# Substitutions in a minibinder against Holliday junction resolvase

The target is a Holliday junction resolvase from Eubacteriales.

Target sequence: MGAKSQRKGRSGELELARLLQGYGYDVQPGRAQSYGEVPDLSGLPGVHIECKRNERLNVPEAMAQAVRDAERFQDGAPTVFHRRNRSGWLVTQRLEDWMEISQNLTHKKGELNHERKDYSDHPRPL

Starting binder sequence: SEEEKKEIKKLAEEFLKVLKKEYKKFLKKMGGKLARFLATVVALQRIEELAEKFAKKNGIDFDEFYAELMELIASPEVDKEFKKVFEEVEKEL

Predicted structure:
Amino acid sequence: MGAKSQRKGRSGELELARLLQGYGYDVQPGRAQSYGEVPDLSGLPGVHIECKRNERLNVPEAMAQAVRDAERFQDGAPTVFHRRNRSGWLVTQRLEDWMEISQNLTHKKGELNHERKDYSDHPRPL
Amino acid sequence: SEEEKKEIKKLAEEFLKVLKKEYKKFLKKMGGKLARFLATVVALQRIEELAEKFAKKNGIDFDEFYAELMELIASPEVDKEFKKVFEEVEKEL
């Protein structure tokens, strides 16, 4: 139970890190021998990543864990990234955390409203 | 067992050849220049489909095979190989 479940959990973390690197973030998995001492994943600004690759996930319980771990590690808003086999990744946050991120992006765009579109044009993340 | 783990690792290394071909296909389809990070994202879904078929064909556990494959893909050696594929496609375009 433990070794096989740990490997599935680790493979989900590696997959998610690679995906987020594809979006341009330097996300790295934690070290396996440091279990519980470092976050499972780090490098996504403002976001505590709780990664779950389970066929049956209790989302409220996963969010409660993410909240506890985010408080412990102080690494960002608690966020559950989760998927089942043959399904896409989903992201679950508390409403207040999602709204704070959205408001910060709106304020940043307002501060940079003089930025030239043609020179700064970048592909949008998926 | 150690024998099963070695076989799964060997099969994962063989599967990397298929993955490089699929990655090259996606880079060409997407125009090369814009594509490395996006092609990686798209390729992960394709990787899972092919990995399931490969594991079934070889009679090995999918979760263990996929975990080994993800470890290999995360390694610097394999990342360097995929960077070379990206650079080859970019020169052709």

All structures and outcomes described here are computational predictions, and none has been checked by experiment.

## Helices 2 and 3 of the binder

The first variant changes methionine 70 to isoleucine in helix 3 of the binder, and predicted affinity rises sharply. The starting design cannot be placed reliably on the target, whereas Ile70 rests against the target's helical residues Ser11, Leu14 and Glu15. A compact, branched hydrophobic side chain may fit this patch better than the longer, more flexible methionine. This variant becomes the incumbent, the best design so far, on which new substitutions are made and judged.

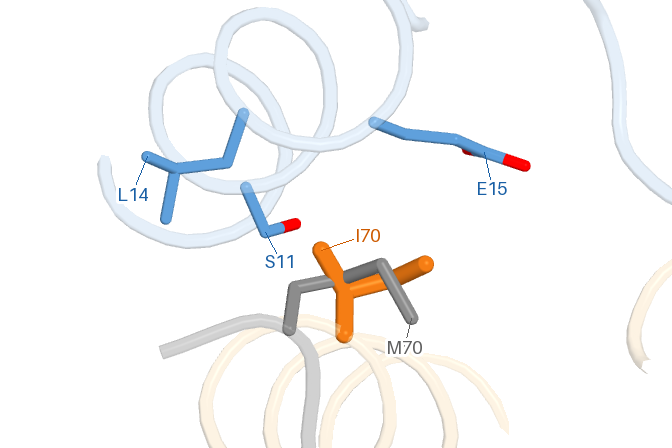
Methionine 70 to isoleucine, with the old side chain in gray, the new one in orange, and target Ser11, Leu14 and Glu15 in blue. Throughout, dashed lines are the polar contacts of just the one model drawn; the discussion ignores those that don't recur across predictions.

Changing glutamate 68 to arginine, also in helix 3, is predicted to be strongly deleterious. Glu68 forms a salt bridge with target Arg7, while Arg68 finds no lasting partner. Binder Glu71 also loses its bridge to Arg7, which suggests that an added positive charge disturbs the acidic surface facing this arginine.

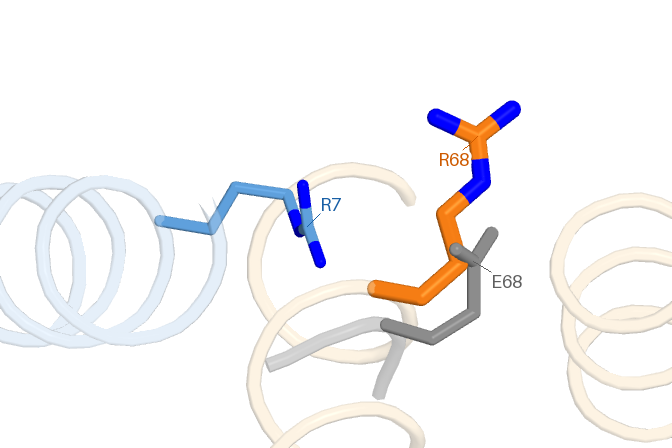
Glutamate 68 to arginine, shown with target Arg7.

Earlier in the same helix, aspartate 63 to histidine brings a large predicted loss. Asp63 lies against target Lys8, pairs with its charge and hydrogen-bonds to target Asn85. With the bulkier, mostly uncharged histidine, the model finds no dependable binding mode, plausibly because these links cannot be kept.

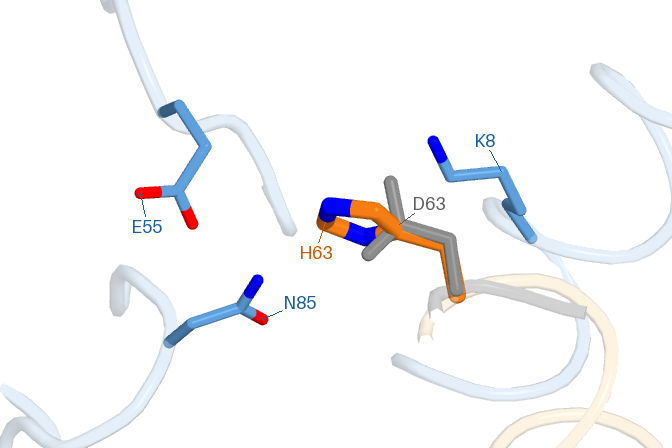
Aspartate 63 to histidine, shown with target Lys8, Glu55 and Asn85.

The next variant combines glutamate 48 to aspartate in helix 2 with isoleucine 70 to glutamine, and is computed to be highly unfavorable. In the incumbent, Glu48 forms a salt bridge with target Arg83 and lies along target Arg86, hydrogen-bonding to its backbone. The variant has no well-defined placement. Either the shorter acid or the polar group facing target Leu14 could be responsible.

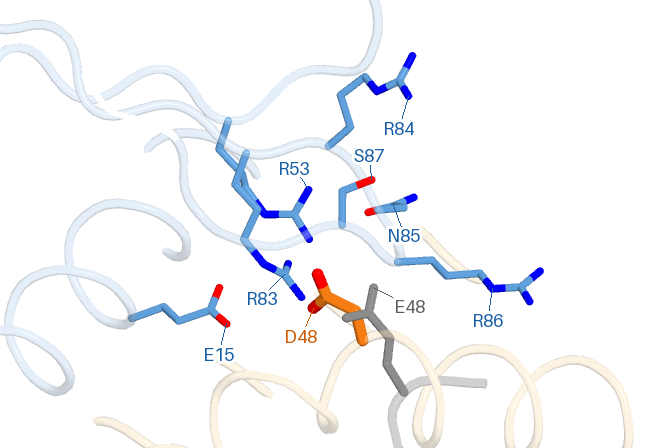
Glutamate 48 to aspartate, with the variant overlaid on the earlier design's pose near target Arg53, Arg83 and Arg86.

With glutamate 48 to tryptophan, predicted affinity falls. The indole contacts target Arg83, Asn85 and Arg86, but the salt bridge and backbone hydrogen bond disappear, and several contacts elsewhere rearrange. Packing seems an inadequate replacement for charge pairing on this basic patch.

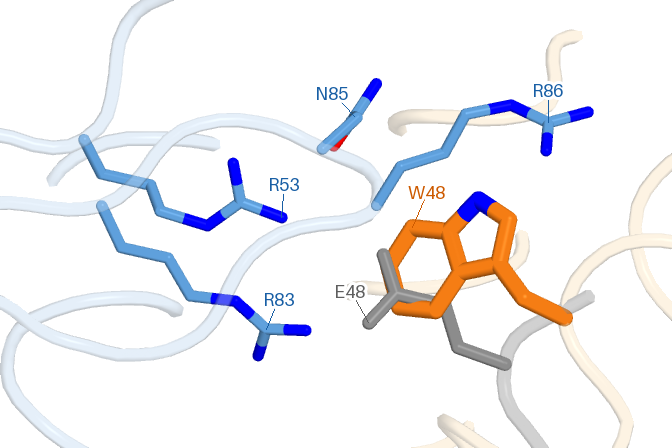
Glutamate 48 to tryptophan, shown with target Arg53, Arg83, Asn85 and Arg86.

Changing aspartate 63 to serine is expected to reduce affinity greatly. The binder can no longer be positioned with confidence. Serine is small and can hydrogen-bond, but it has no charge to offer target Lys8, so polarity alone appears insufficient here.

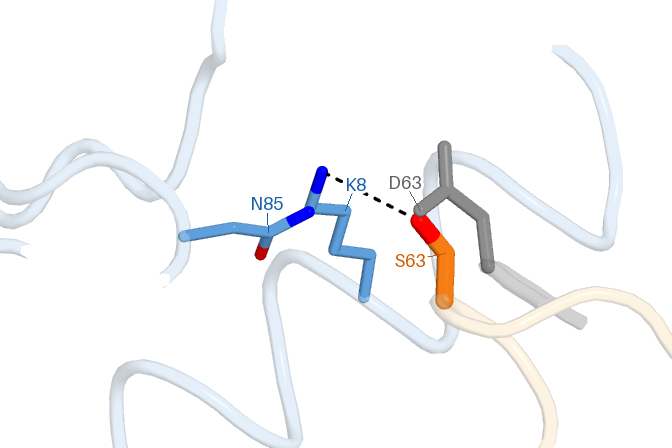
Aspartate 63 to serine, shown with target Lys8 and Asn85.

Pairing glutamate 48 to leucine with isoleucine 70 to tyrosine gives a large predicted loss, and no reliable complex emerges. Leucine removes the acid that pairs with target Arg83, while tyrosine puts a large ring where isoleucine meets the target helix. This variant cannot apportion the loss between them.

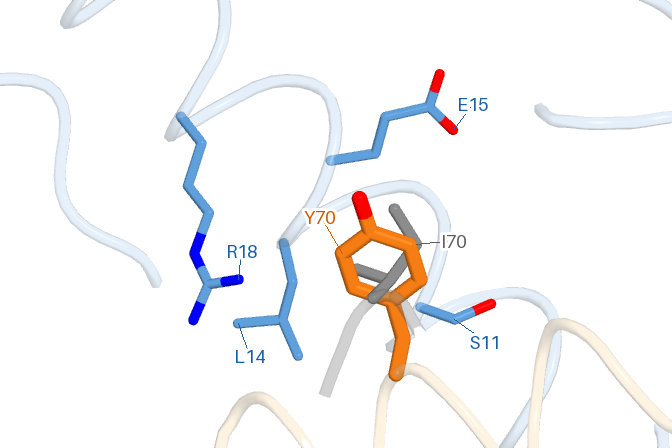
Isoleucine 70 to tyrosine, shown with target Ser11, Leu14, Glu15 and Arg18.

The substitution of aspartate 63 to glutamate is predicted to be strongly deleterious. Although the charge is preserved, the binding mode becomes uncertain. One extra methylene may carry the carboxylate past the point where it can engage both Lys8 and Asn85 of the target.

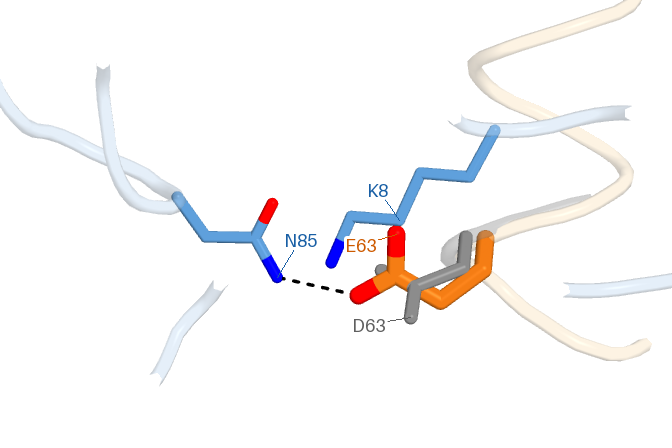
Aspartate 63 to glutamate, shown with target Lys8 and Asn85.

Together, glutamate 52 to alanine in helix 2 and alanine 74 to arginine in helix 3 are computed to be unfavorable. Ala52 touches target Arg86 but cannot keep glutamate's salt bridge to it. Ala74 makes a backbone hydrogen bond to target Arg18. Arg74 instead contacts target Leu14 and Arg18 and hydrogen-bonds to target Gln21, and the binder shifts. Both the lost bridge and the new positive charge close to Arg18 may contribute.

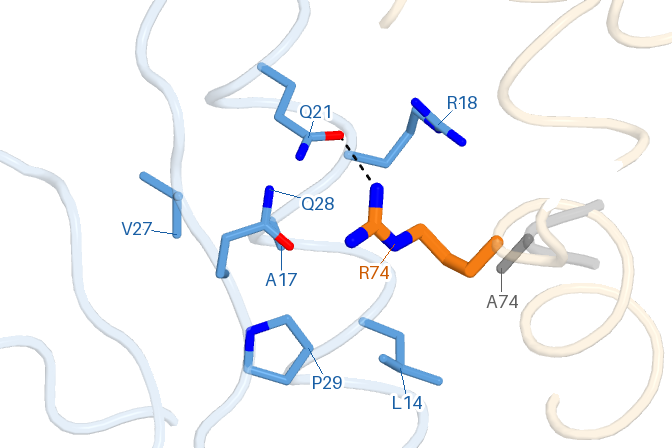
Alanine 74 to arginine, with nearby target residues including Leu14, Arg18 and Gln21.

Predicted affinity falls steeply on changing aspartate 63 to glutamine. Gln63 still lies against target Lys8, but lacks the salt bridge and the hydrogen bond to target Asn85, and the binder moves on the target. Taken with histidine, serine and glutamate, this suggests that the position needs both a negative charge and a short side chain.

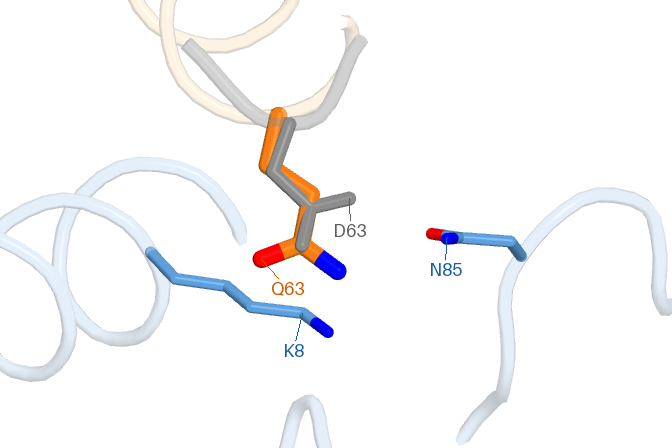
Aspartate 63 to glutamine, shown with target Lys8 and Asn85.

Changing glutamate 48 to glutamine is expected to reduce affinity. The amide hydrogen-bonds to target Arg83 in place of the salt bridge, and its contacts with target Arg86 are gone. Because the two side chains are so similar in shape, the result points to the value of the charge, as the tryptophan variant does.

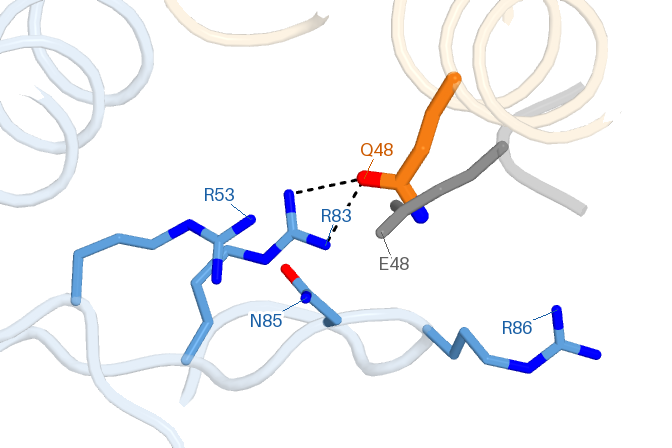
Glutamate 48 to glutamine, shown with target Arg53, Arg83, Asn85 and Arg86.

## The middle of helix 2 and the face of helix 3

In helix 2, threonine 40 to alanine is predicted to be beneficial. Neither residue makes a persistent contact with the target, and the variant loses the contacts of binder Leu38 with target Gly22 and binder Ala74 with target Arg18. The contacts therefore do not explain the gain, although alanine's greater helix propensity might. Ala40 joins Ile70 in the incumbent.

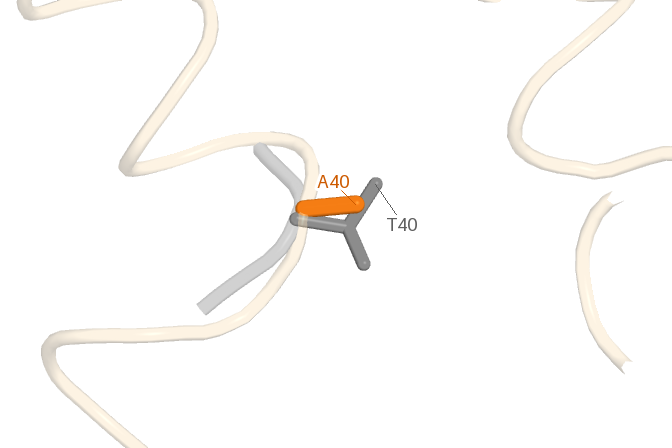
Threonine 40 to alanine, with no target residue near enough to be drawn.

One helical turn along, leucine 44 to phenylalanine produces a large predicted loss. Leu44 does not consistently reach the target, whereas Phe44 meets target Glu15, Arg18 and Leu19. Binder Val41 meanwhile loses its contact with Arg18. The ring may disturb neighboring packing in this background, but the contacts alone do not account for so large an effect.

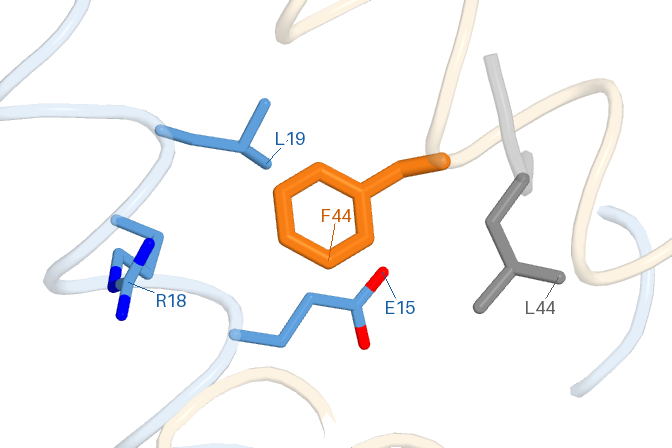
Leucine 44 to phenylalanine, shown with target Glu15, Arg18 and Leu19.

In helix 3, glutamate 64 to aspartate is predicted to be neutral. Glu64 rests on target Lys4 and forms a salt bridge with target Arg7, while the shorter Asp64 only grazes them. A new bridge from binder Asp61 to target Lys4 may compensate. The incumbent keeps Glu64.

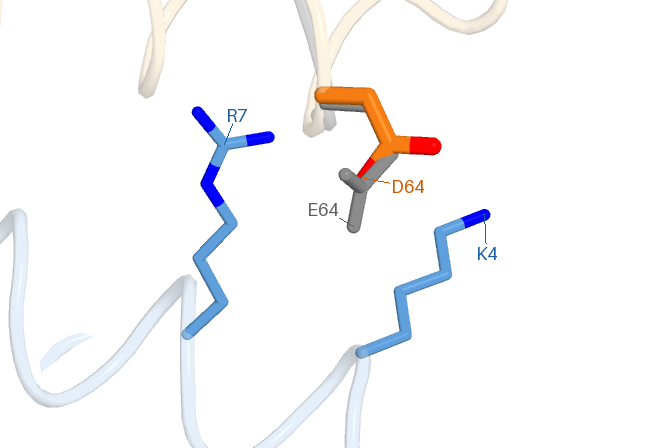
Glutamate 64 to aspartate, shown with target Lys4 and Arg7.

Changing phenylalanine 62 to lysine, at the start of helix 3, is computed to be highly unfavorable. Phe62 packs against Asn85 in a target loop, which Lys62 scarcely reaches, and binder Tyr66 loses its hydrogen bond to target Glu15. Binder Glu48 gains a bridge to target Arg53, but this apparently cannot offset trading an aromatic ring for a positive charge near a basic surface.

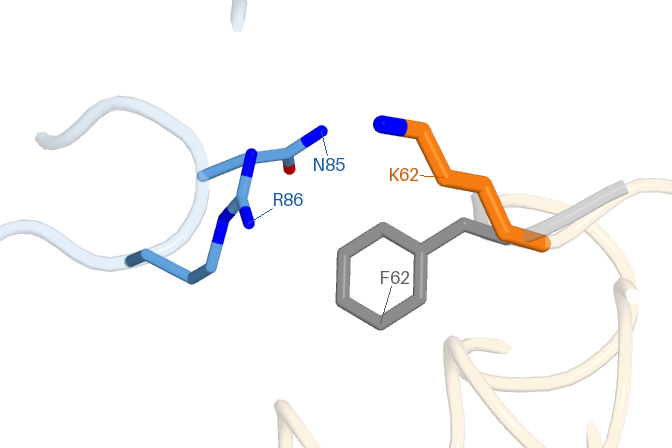
Phenylalanine 62 to lysine, shown with target Asn85 and Arg86.

When isoleucine 70 to tyrosine is made alone, predicted affinity falls sharply. The fit against target Ser11, Leu14 and Glu15 gives way to a complex that cannot be modelled with confidence. The ring is probably too large for the site, and it could have been enough to cause the earlier loss alongside binder Leu48.

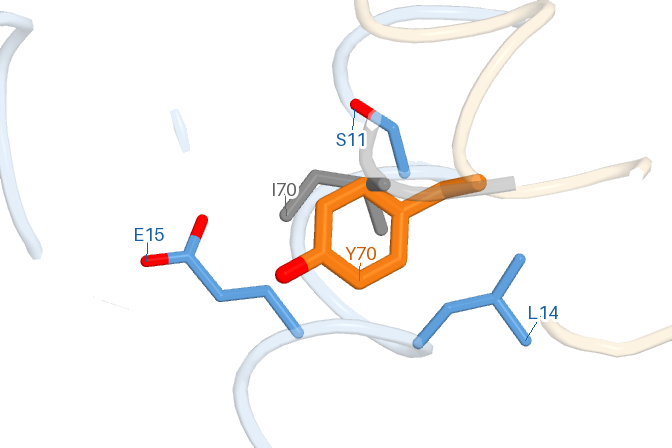
Isoleucine 70 to tyrosine, shown with target Ser11, Leu14 and Glu15.

## Helix 1 and the adjoining stretch of helix 2

Combining lysine 29 to glutamate in helix 1 with leucine 44 to phenylalanine is expected to enhance affinity. Position 29 has no stable target contact before or after, and Phe44 again meets target Glu15, Arg18 and Leu19. Binder Lys33 and Phe37 gain contacts with target Tyr23 and Leu19, respectively, and binder Asp61 pairs with target Lys4, while binder Val41 and Tyr66 lose contacts.

Only Glu29 distinguishes this variant from the earlier one with Phe44, so its effect seems to be indirect. It may alter how the binder's helices sit, or improve the overall charge match with a basic site. Both substitutions enter the incumbent.

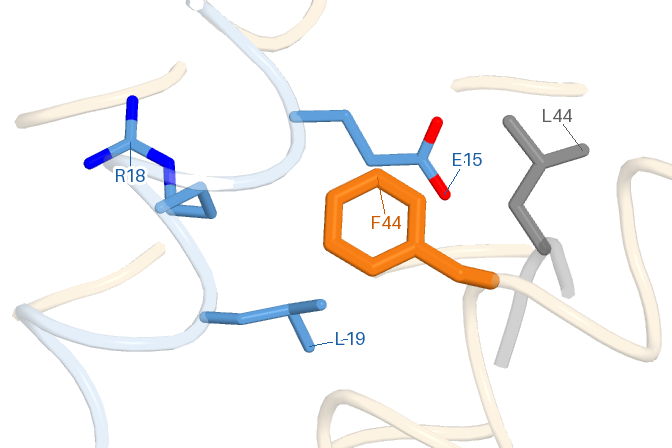
Leucine 44 to phenylalanine in the double variant, shown with target Glu15, Arg18 and Leu19.

In helix 2, phenylalanine 37 to leucine is predicted to be strongly deleterious. Phe37 lies against target Leu19 and Tyr23, whereas Leu37 only brushes target Gly22. Binder Lys33 and Arg36 also lose their hold on target Tyr23 and Gly22, although binder Val41 and Tyr66 gain contacts. Leucine apparently lacks the reach and flat surface needed at this end of the target helix.

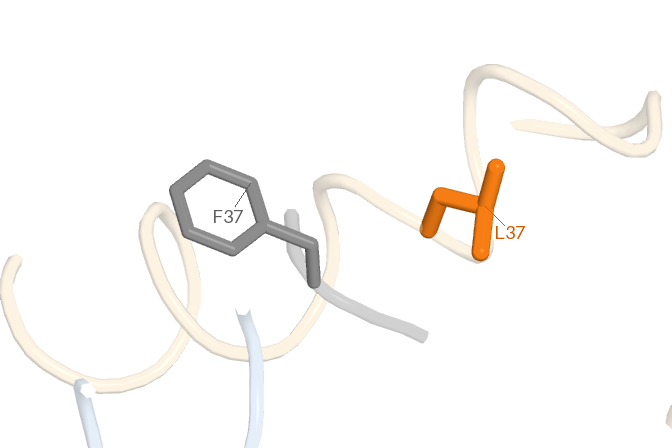
Phenylalanine 37 to leucine, with the old binder overlaid on the new pose and no target residue near enough to be drawn.

Changing phenylalanine 44 to leucine, with Glu29 retained, gives a predicted loss. The ring's contacts with target Glu15, Arg18 and Leu19 vanish, as do those of binder Lys33 with target Tyr23 and binder Phe37 with target Leu19. Earlier contacts of binder Val41 and Tyr66 return but seemingly do not compensate. Phe44 is thus computed to be favorable with Glu29 and unfavorable with Lys29, so its value depends on the background.

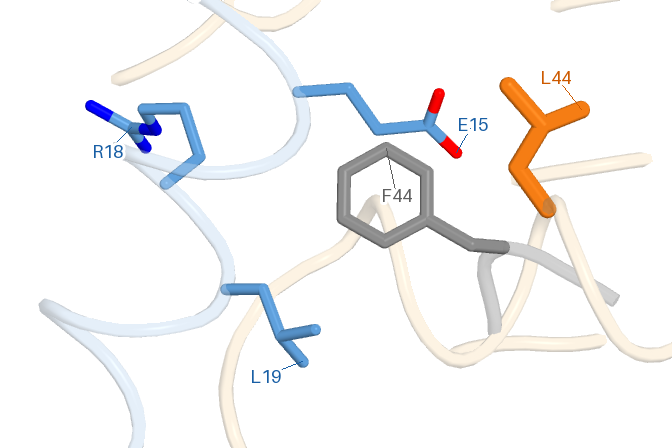
Phenylalanine 44 to leucine, shown with target Glu15, Arg18 and Leu19.

## The interface as a whole

The best design overall carries lysine 29 to glutamate, threonine 40 to alanine, leucine 44 to phenylalanine and methionine 70 to isoleucine. It shows a large predicted gain over the start, and its interface is modelled with confidence.

Final binder sequence: SEEEKKEIKKLAEEFLKVLKKEYKKFLKEMGGKLARFLAAVVAFQRIEELAEKFAKKNGIDFDEFYAELIELIASPEVDKEFKKVFEEVEKEL

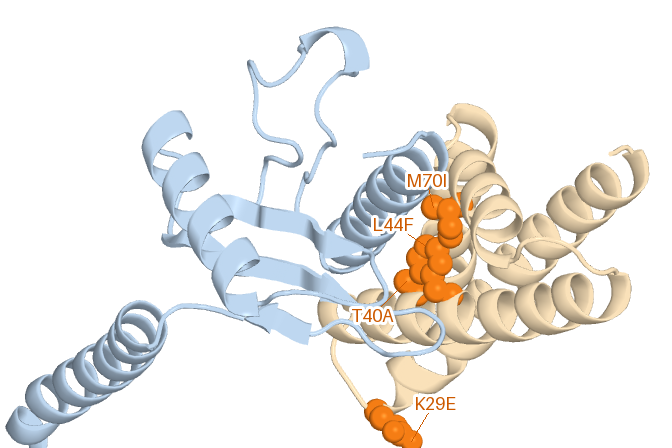
The final complex, with the target in pale blue, the binder in pale orange and the side chains that differ from the start as orange spheres.

The predictions favor a binder that meets the target's basic residues with acids. Binder Glu48 and Glu52 engage the patch formed by target Arg53, Arg83 and Arg86. Binder Asp61, Asp63, Glu64 and Glu71 face target Lys4, Arg7 and Lys8, and binder Asp79 pairs with target Arg18. Position 63 favors aspartate over every alternative tried and position 48 favors glutamate, whereas position 64 accepts either acid.

Along the target helix, the predictions favor hydrophobic side chains matched in size to their sites: a compact isoleucine at binder position 70, phenylalanine at 37, and phenylalanine at 44 provided Glu29 accompanies it. They also favor binder Phe62 against target Asn85, and alanine at position 40, which has no steady partner. The changes to avoid are removing the charge at 48 or 63, placing a bulky ring at 70, shrinking the ring at 37 to leucine, and adding positive charge at 62, 68 and possibly 74.